Researcher: The target is the phosphocarrier protein HPr.

Target sequence: MTAHETTALVPEGVGLHARPAALFVQKAAGFTSTIRLTCGDRTADGKSILGVLQLGASAGSQVTIQAEGGDAKEAAEQLADFIREIA

Starting nanobody: EVQLVESGGGVVQPGGSLRLSCAASGFTISKYIMYWYRQAAGIERELIASINPNGETEYVDSVKGRFTISRDNSENTMYLQMNSLRAEDTGLYYCATYITVRSRLEEVWGQGTLVTVSS

The predicted pose of the binder on its target:
């Protein structure tokens, strides 16, 4: 509808570094919603590879995903699941 | 079979220019985020530029203003125009993307093309 927010814990032992970040951004680009990520005090566009890398979401940190648009619920939920399943 | 092939690398003097090409086969480049990476000796491969399906581009600060990423969808080819080259730009340049093949995200990389900036 308009907005959906969810949070995901980045698994221990892995962070949103180069490879997981690129995969995340590719998945995020498949949704029409705007995607905003927050980790601590940092915020990034979830469709920006540089933004996601600079977010610095290390293992064990909590990432908030805010989606806004027609597919916001699916985007937030699927992107959160992606983060939780990073191996 | 999906494939990326880089070309256009070579030896150039500082301040010179080169244009790299990344020819894609087996998929349509305009449907995916396409990336340029480079790797200097003894250093991890680093992202330097990207272009998304909408044509929006991003660059790391070290190349912003000097490098321009573009693509020609009719030739299924991505380019990297490199101007004002410096010695620190020396390295192996790769194009890459992530595509869906049989419901799995697959990493696709080229073989790399060598750029040497040397007087």
């Amino acid at each position: 509808m308009t907005a959906h927010e969810t949070t995901a814990l980045v698994p221990e032992g892995v962070g949103l570094h180069a490879r997981p970040a690129a995969l995340f951004v590719q998945k995020a680009a498949g949704f029409t919603s705007t995607i905003r990520l927050t980790c601590g005090d940092r915020t990034a566009d979830g469709k920006s590879i540089l933004g996601v890398l600079q977010l610095g979401a290390s293992a064990g940190s909590q990432v908030t995903i805010q989606a806004e648009g027609g597919d916001a619920k699916e985007a937030a939920e699927q992107l959160a699941d992606f983060i939780r399943e990073i191996a | 079979e999906v494939q990326l092939v880089e070309s256009g690398g070579g030896v150039v003097q500082p301040g010179g220019s080169l244009r790299l090409s990344c020819a894609a086969s087996g998929f349509t480049i305009s449907k995916y985020i396409m990336y340029w990476y480079r790797q200097a000796a003894g250093i991890e491969r680093e992202l330097i530029a990207s272009i998304n399906p909408n044509g929006e581009t991003e660059y790391v600060d070290s190349v912003k203003g000097r490098f321009t990423i573009s693509r020609d969808n009719s030739e299924n080819t991505m380019y990297l125009q490199m101007n004002s080259l410096r010695a620190e730009d020396t390295g192996l340049y790769y194009c890459a993307t992530y595509i869906t093949v049989r419901s799995r995200l697959e990493e696709v990389w080229g073989q790399g093309t060598l750029v040497t900036v040397s007087s």

Modeller: All structures and binding outcomes here are computed, not measured.

Researcher: Numbering sequentially along each chain, what does E58Y/Y98T do to the nanobody?

Modeller: It comes out behind the start in the prediction. CDR2 loses an acid and CDR3 an aromatic ring, but neither design has a reliable placement on HPr, so contacts cannot explain the difference.

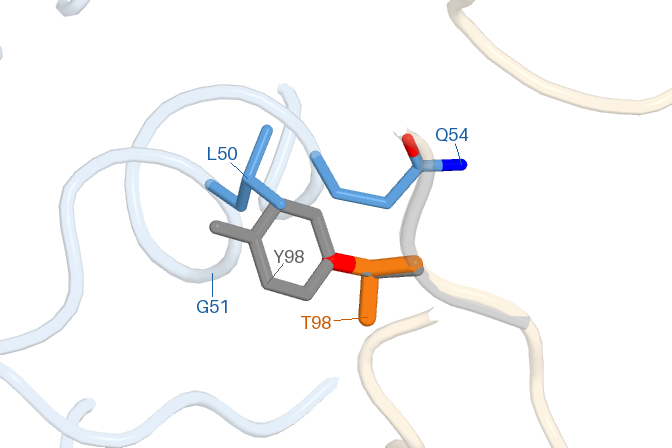
Y98T near target L50, G51 and Q54, with the old binder overlaid on the new pose; the old side chain is gray, the new orange and the target residues blue. Each close-up shows one of several predicted models, with close polar atoms joined by dashes; only those that persist from model to model count as bonds in the text.

Researcher: What about K31L/I33L/Y98Q?

Modeller: Predicted affinity decreases. Two leucines in CDR1 and an amide in CDR3 leave the binding mode unresolved, and the start remains the parent.

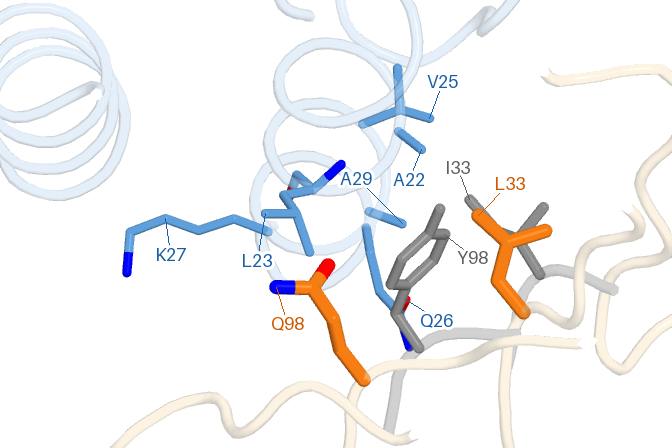
Y98Q and I33L with target A22, L23, V25 and Q26.

Researcher: And E58D/L105P?

Modeller: This candidate is expected to be a weaker binder. It shortens the CDR2 acid and restricts the CDR3 backbone with proline, with no dependable contacts to interpret.

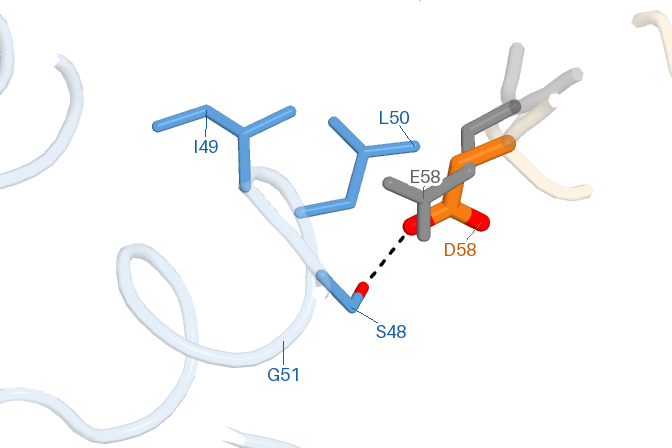
E58D beside target S48, I49, L50 and G51.

Researcher: How does E58Y/Y98F compare?

Modeller: It falls behind the parent in the prediction. Position 98 keeps its ring and loses only a hydroxyl, but the placement stays uncertain, and neither replacement can be singled out.

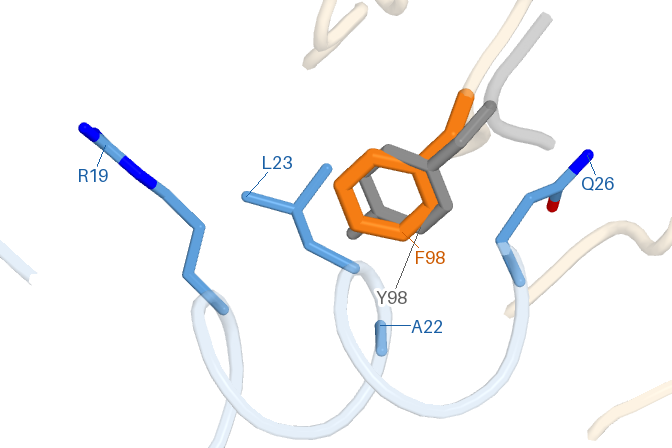
Y98F near target R19, A22, L23 and Q26.

Researcher: What happens with S50R/Y98L/L105W?

Modeller: The combination is predicted to destabilize the complex. A long cation enters CDR2 and two hydrophobic side chains enter CDR3, without a convincing fit emerging.

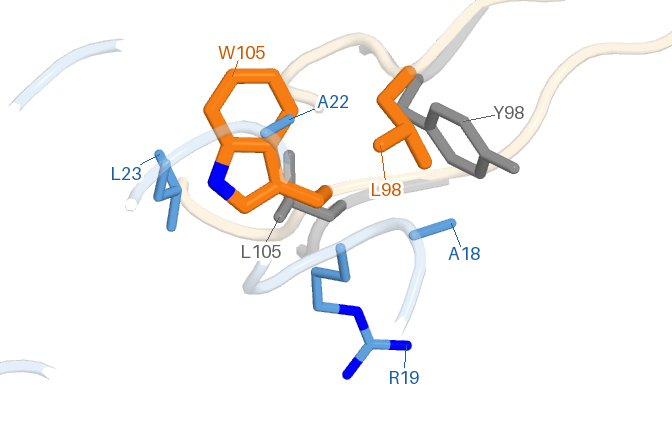
Y98L and L105W near target A18, R19, A22 and L23, with the old binder overlaid on the new pose.

Researcher: And I33V/Y35V/S50R?

Modeller: Predicted affinity drops. The arginine now accompanies two smaller CDR1 side chains, and the geometry is too uncertain to supply a reason.

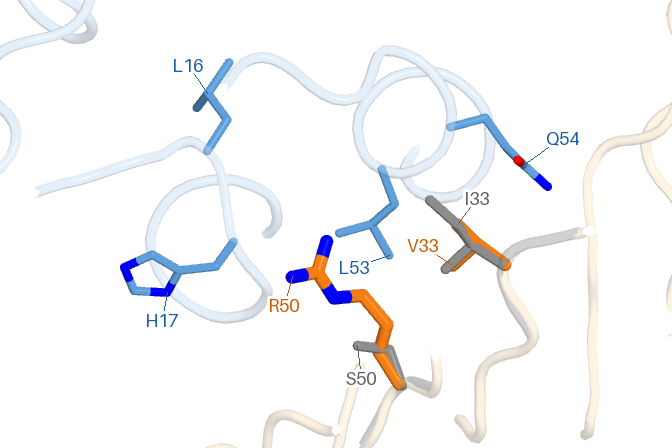
I33V and S50R near target L16, H17, L53 and Q54, with the old binder overlaid on the new pose.

Researcher: What does Y35D/E58H/Y59F give?

Modeller: A weaker binder is expected, so the start is retained. CDR1 trades a ring for an acid while CDR2 loses an acid and a hydroxyl, again with no settled interface.

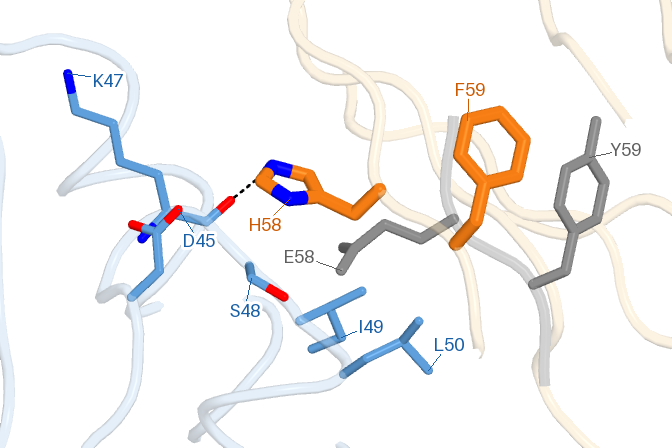
E58H and Y59F near target D45, K47, S48, I49 and L50.

Researcher: How about P53I/L105D?

Modeller: Predicted affinity increases greatly, making this the parent, and the nanobody now has a well-defined position. In CDR2, I53 rests against target A29. In CDR3, D105 lies against target L23 and hydrogen-bonds through its backbone to target R19. Isoleucine plausibly suits the alanine's nonpolar surface, and removing proline may free the loop, but neither replacement is tested alone.

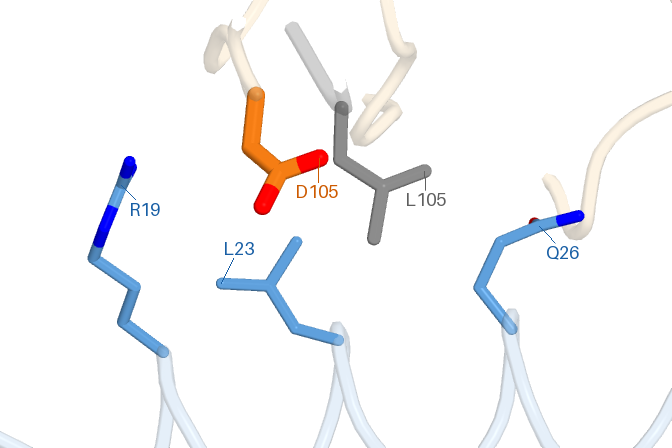
L105D with target R19, L23 and Q26.

Researcher: From that parent, what does I53R/E58Y/Y98Q do?

Modeller: It comes out far behind in the prediction, with no reliable placement. In the parent, I53 meets target A29, while Y98 covers target R19, A22 and L23. Binder E58 contacts target S48 and L50, hydrogen-bonding to that serine and the backbone of target I49. Each replacement changes the chemistry of a contact, so any could contribute.

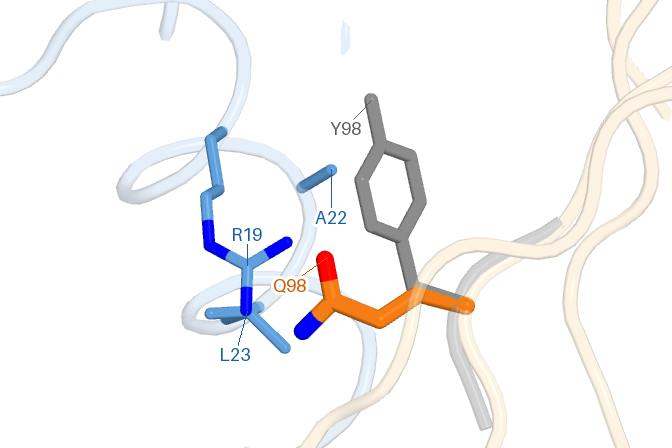
Y98Q overlaid on the earlier pose, beside target R19, A22 and L23.

Researcher: And K31S/E56S/V101I?

Modeller: This candidate comes out ahead in the prediction and becomes the parent. In CDR1, S31 keeps lysine's hydrogen bond to target Q26, which uses the binder's backbone. Positions 56 in CDR2 and 101 in CDR3 make no persistent contact before or after. Binder N52 gains a hydrogen bond to the backbone of target K47, suggesting an indirect benefit.

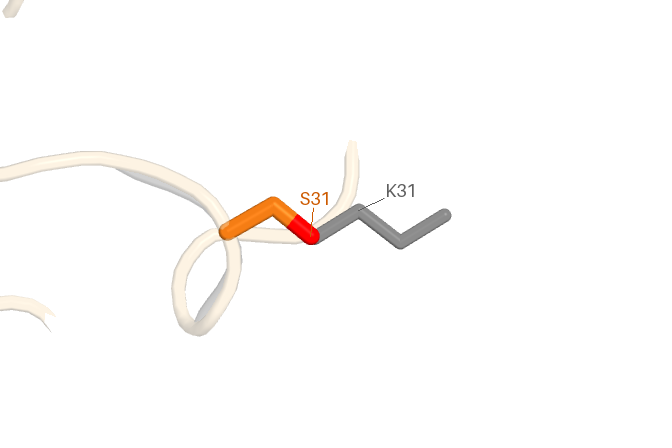
K31S, with no target residue close enough to draw.

Researcher: What about methionines, Y35M/Y98M?

Modeller: Predicted affinity decreases. Binder position 35 keeps target A22 but loses I49, while 98 keeps target R19 and L23 but loses A22. Binder I33 moves from target V25 to A22 and I49, binder N52 switches its hydrogen bond from the backbone of target K47 to that of V25, and binder S31 loses its bond to target Q26. Flexible methionines may support this arrangement less well than broad rings.

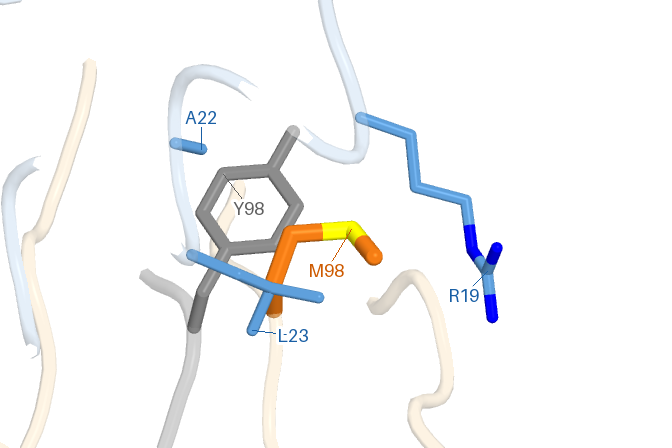
Y98M with target R19, A22 and L23.

Researcher: How does Y32N/E58Q/D105V fare?

Modeller: It is predicted to destabilize the complex severely, leaving no trustworthy fit. It alters the binder's ring against target Q26, its acid at target S48 and its aspartate against target L23, so the cause cannot be isolated.

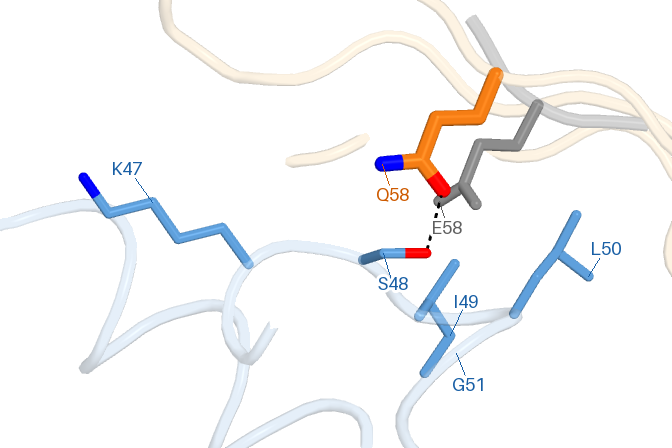
E58Q near target K47, S48, I49 and L50.

Researcher: And S50G/Y59T/Y98F?

Modeller: A much weaker binder is expected, and the nanobody shifts. Of tyrosine's three target partners, F98 retains only L23. In CDR2, G50 loses serine's faint contact with target I49, while T59 still grazes target L50. Binder E58 gains packing against target I49 and a bond to the backbone of target L50, but binder S31, N52 and D105 lose their hydrogen bonds. Glycine's flexibility, the smaller threonine or the missing hydroxyl could underlie the movement.

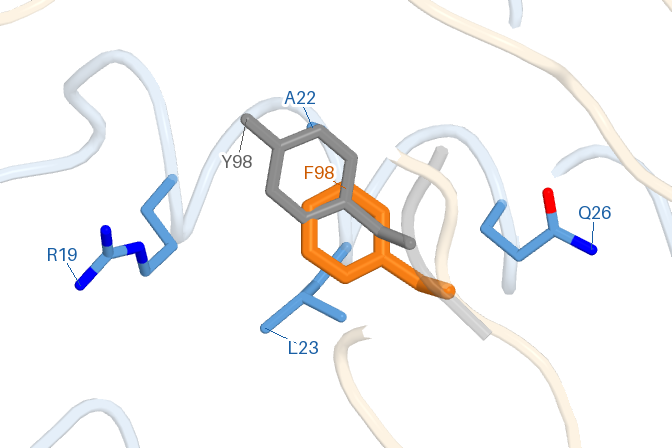
Y98F beside target R19, A22, L23 and Q26.

Researcher: What do two histidines, S31H/E58H, do?

Modeller: Predicted affinity falls sharply, and the placement becomes uncertain. Binder position 31 bonds to target Q26 as either lysine or serine, so suspicion leans toward 58, where histidine may not reproduce glutamate's bonds to target S48 and I49.

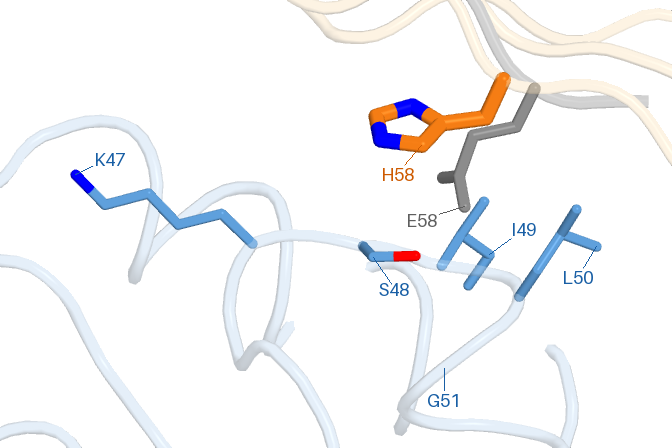
E58H near target K47, S48, I49 and L50.

Researcher: What about Y32D/Y35R/Y98D?

Modeller: It lands far behind in the prediction, without a defined interface. In the parent, Y32 lies against target Q26, Y35 against target A22 and I49, and Y98 against target R19, A22 and L23. Burying charges in place of these rings is probably costly on such a largely nonpolar surface.

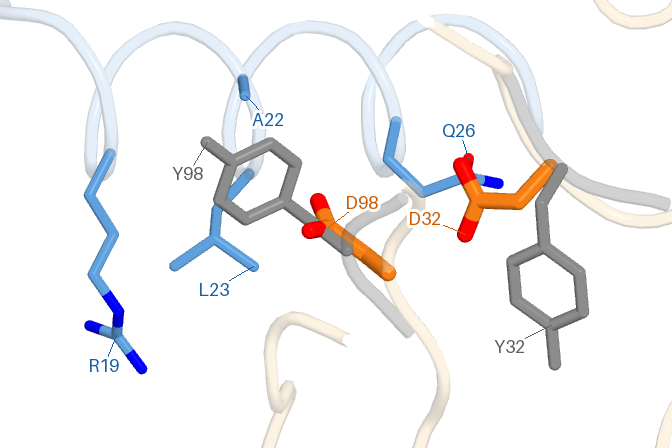
Y98D and Y32D overlaid on the earlier pose, with target R19, A22, L23 and Q26.

Researcher: And Y35F/E58Q?

Modeller: The pair is predicted to destabilize the complex greatly, and no dependable placement remains. Shapes barely change, which suggests that the binder's hydroxyl at 35, its charge at 58, or both matter near target I49.

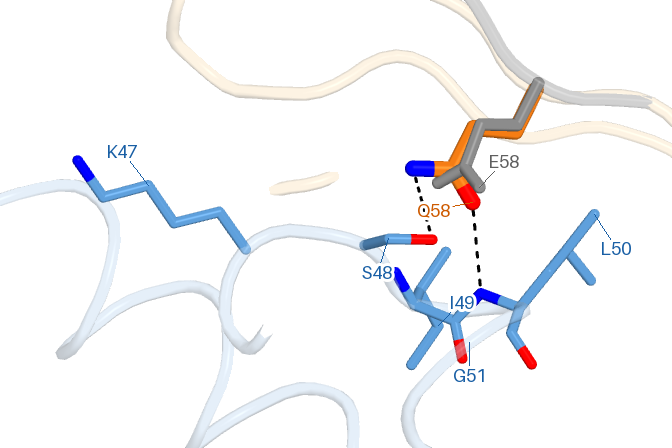
E58Q beside target K47, S48, I49 and L50.

Researcher: How does I29F/N54D compare?

Modeller: It is expected to be a stronger binder and becomes the parent. Neither position 29 in CDR1 nor 54 in CDR2 steadily touches HPr, before or after. Binder I53 picks up packing against target A29, a contact also seen when that isoleucine first appears. The larger ring or the new acid may adjust the loops, though direct contacts do not explain the gain.

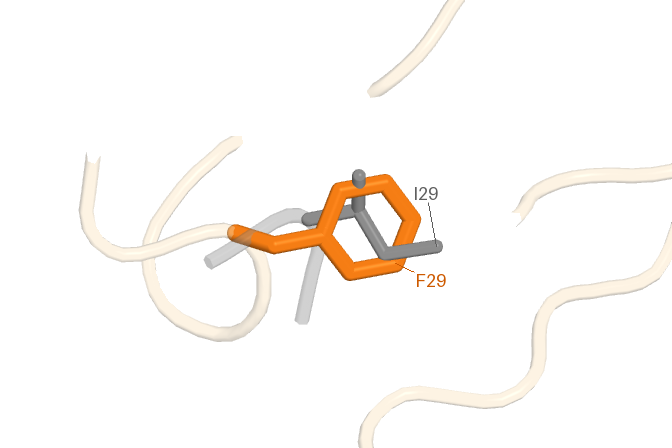
I29F, with no target residue near enough to show.

Researcher: What does I53V/Y98D do?

Modeller: Predicted affinity decreases steeply, and the fit becomes unreliable. Valine may not reach target A29 as isoleucine does, and aspartate probably cannot replace the ring's packing across target R19, A22 and L23, despite the arginine's opposite charge.

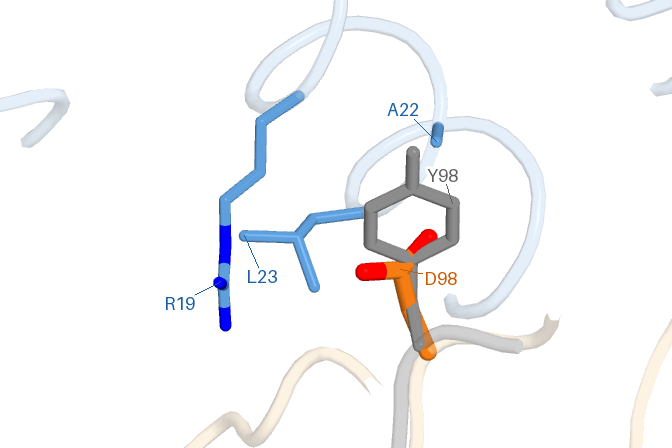
Y98D near target R19, A22 and L23.

Researcher: And Y32L/E58S?

Modeller: This candidate trails far behind in the prediction, with no settled placement. Leucine lacks the flat face that binder Y32 offers target Q26, and serine may be too short to bridge target S48 and the I49 backbone.

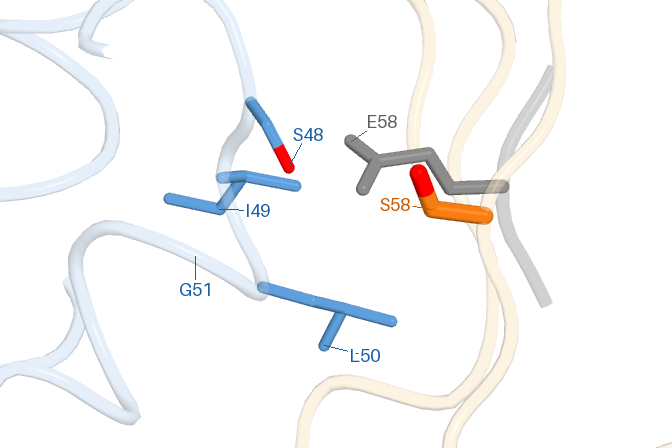
E58S near target S48, I49, L50 and G51.

Researcher: Which design is best overall?

Modeller: The one carrying I29F/K31S/P53I/N54D/E56S/V101I/L105D. It is expected to be a much stronger binder than the start and has a confidently modelled interface.

Its sequence: EVQLVESGGGVVQPGGSLRLSCAASGFTFSSYIMYWYRQAAGIERELIASINIDGSTEYVDSVKGRFTISRDNSENTMYLQMNSLRAEDTGLYYCATYITIRSRDEEVWGQGTLVTVSS

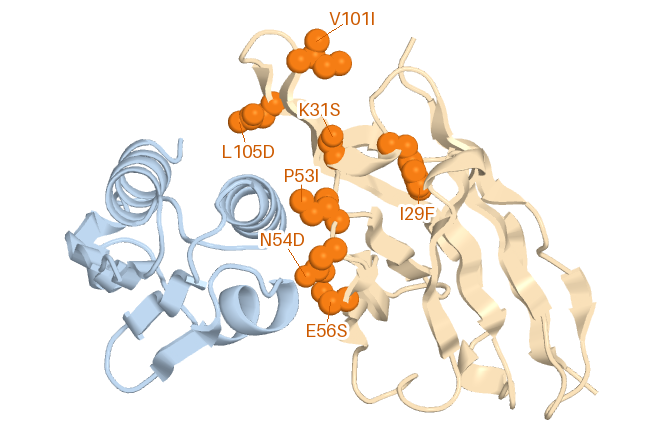
The final complex, with the target pale blue, the binder pale orange and side chains differing from the start as orange spheres.

Researcher: What does HPr want from a binder?

Modeller: The predictions favor tyrosines against its helices: Y32 on target Q26, Y35 on target I49, and Y98 across target R19, A22 and L23. Aliphatic side chains extend that packing, with I33 on target V25 and Q26, framework L47 on target I49, and I53 on target A29.

Among the binder's polar groups, they favor E58 bonding to target S48 and the I49 backbone, N52 bonding to the backbone of target K47, and E107 forming a salt bridge with target R19. Backbone bonds run from S31 and I33 to target Q26, and from D105, which rests on target L23, to target R19.

They disfavor exchanging the contacting tyrosines for charged or flexible side chains, and removing the acid at 58. Every candidate replacing binder E58 or Y98 comes out behind, even with glutamine or phenylalanine, although each also carries other replacements.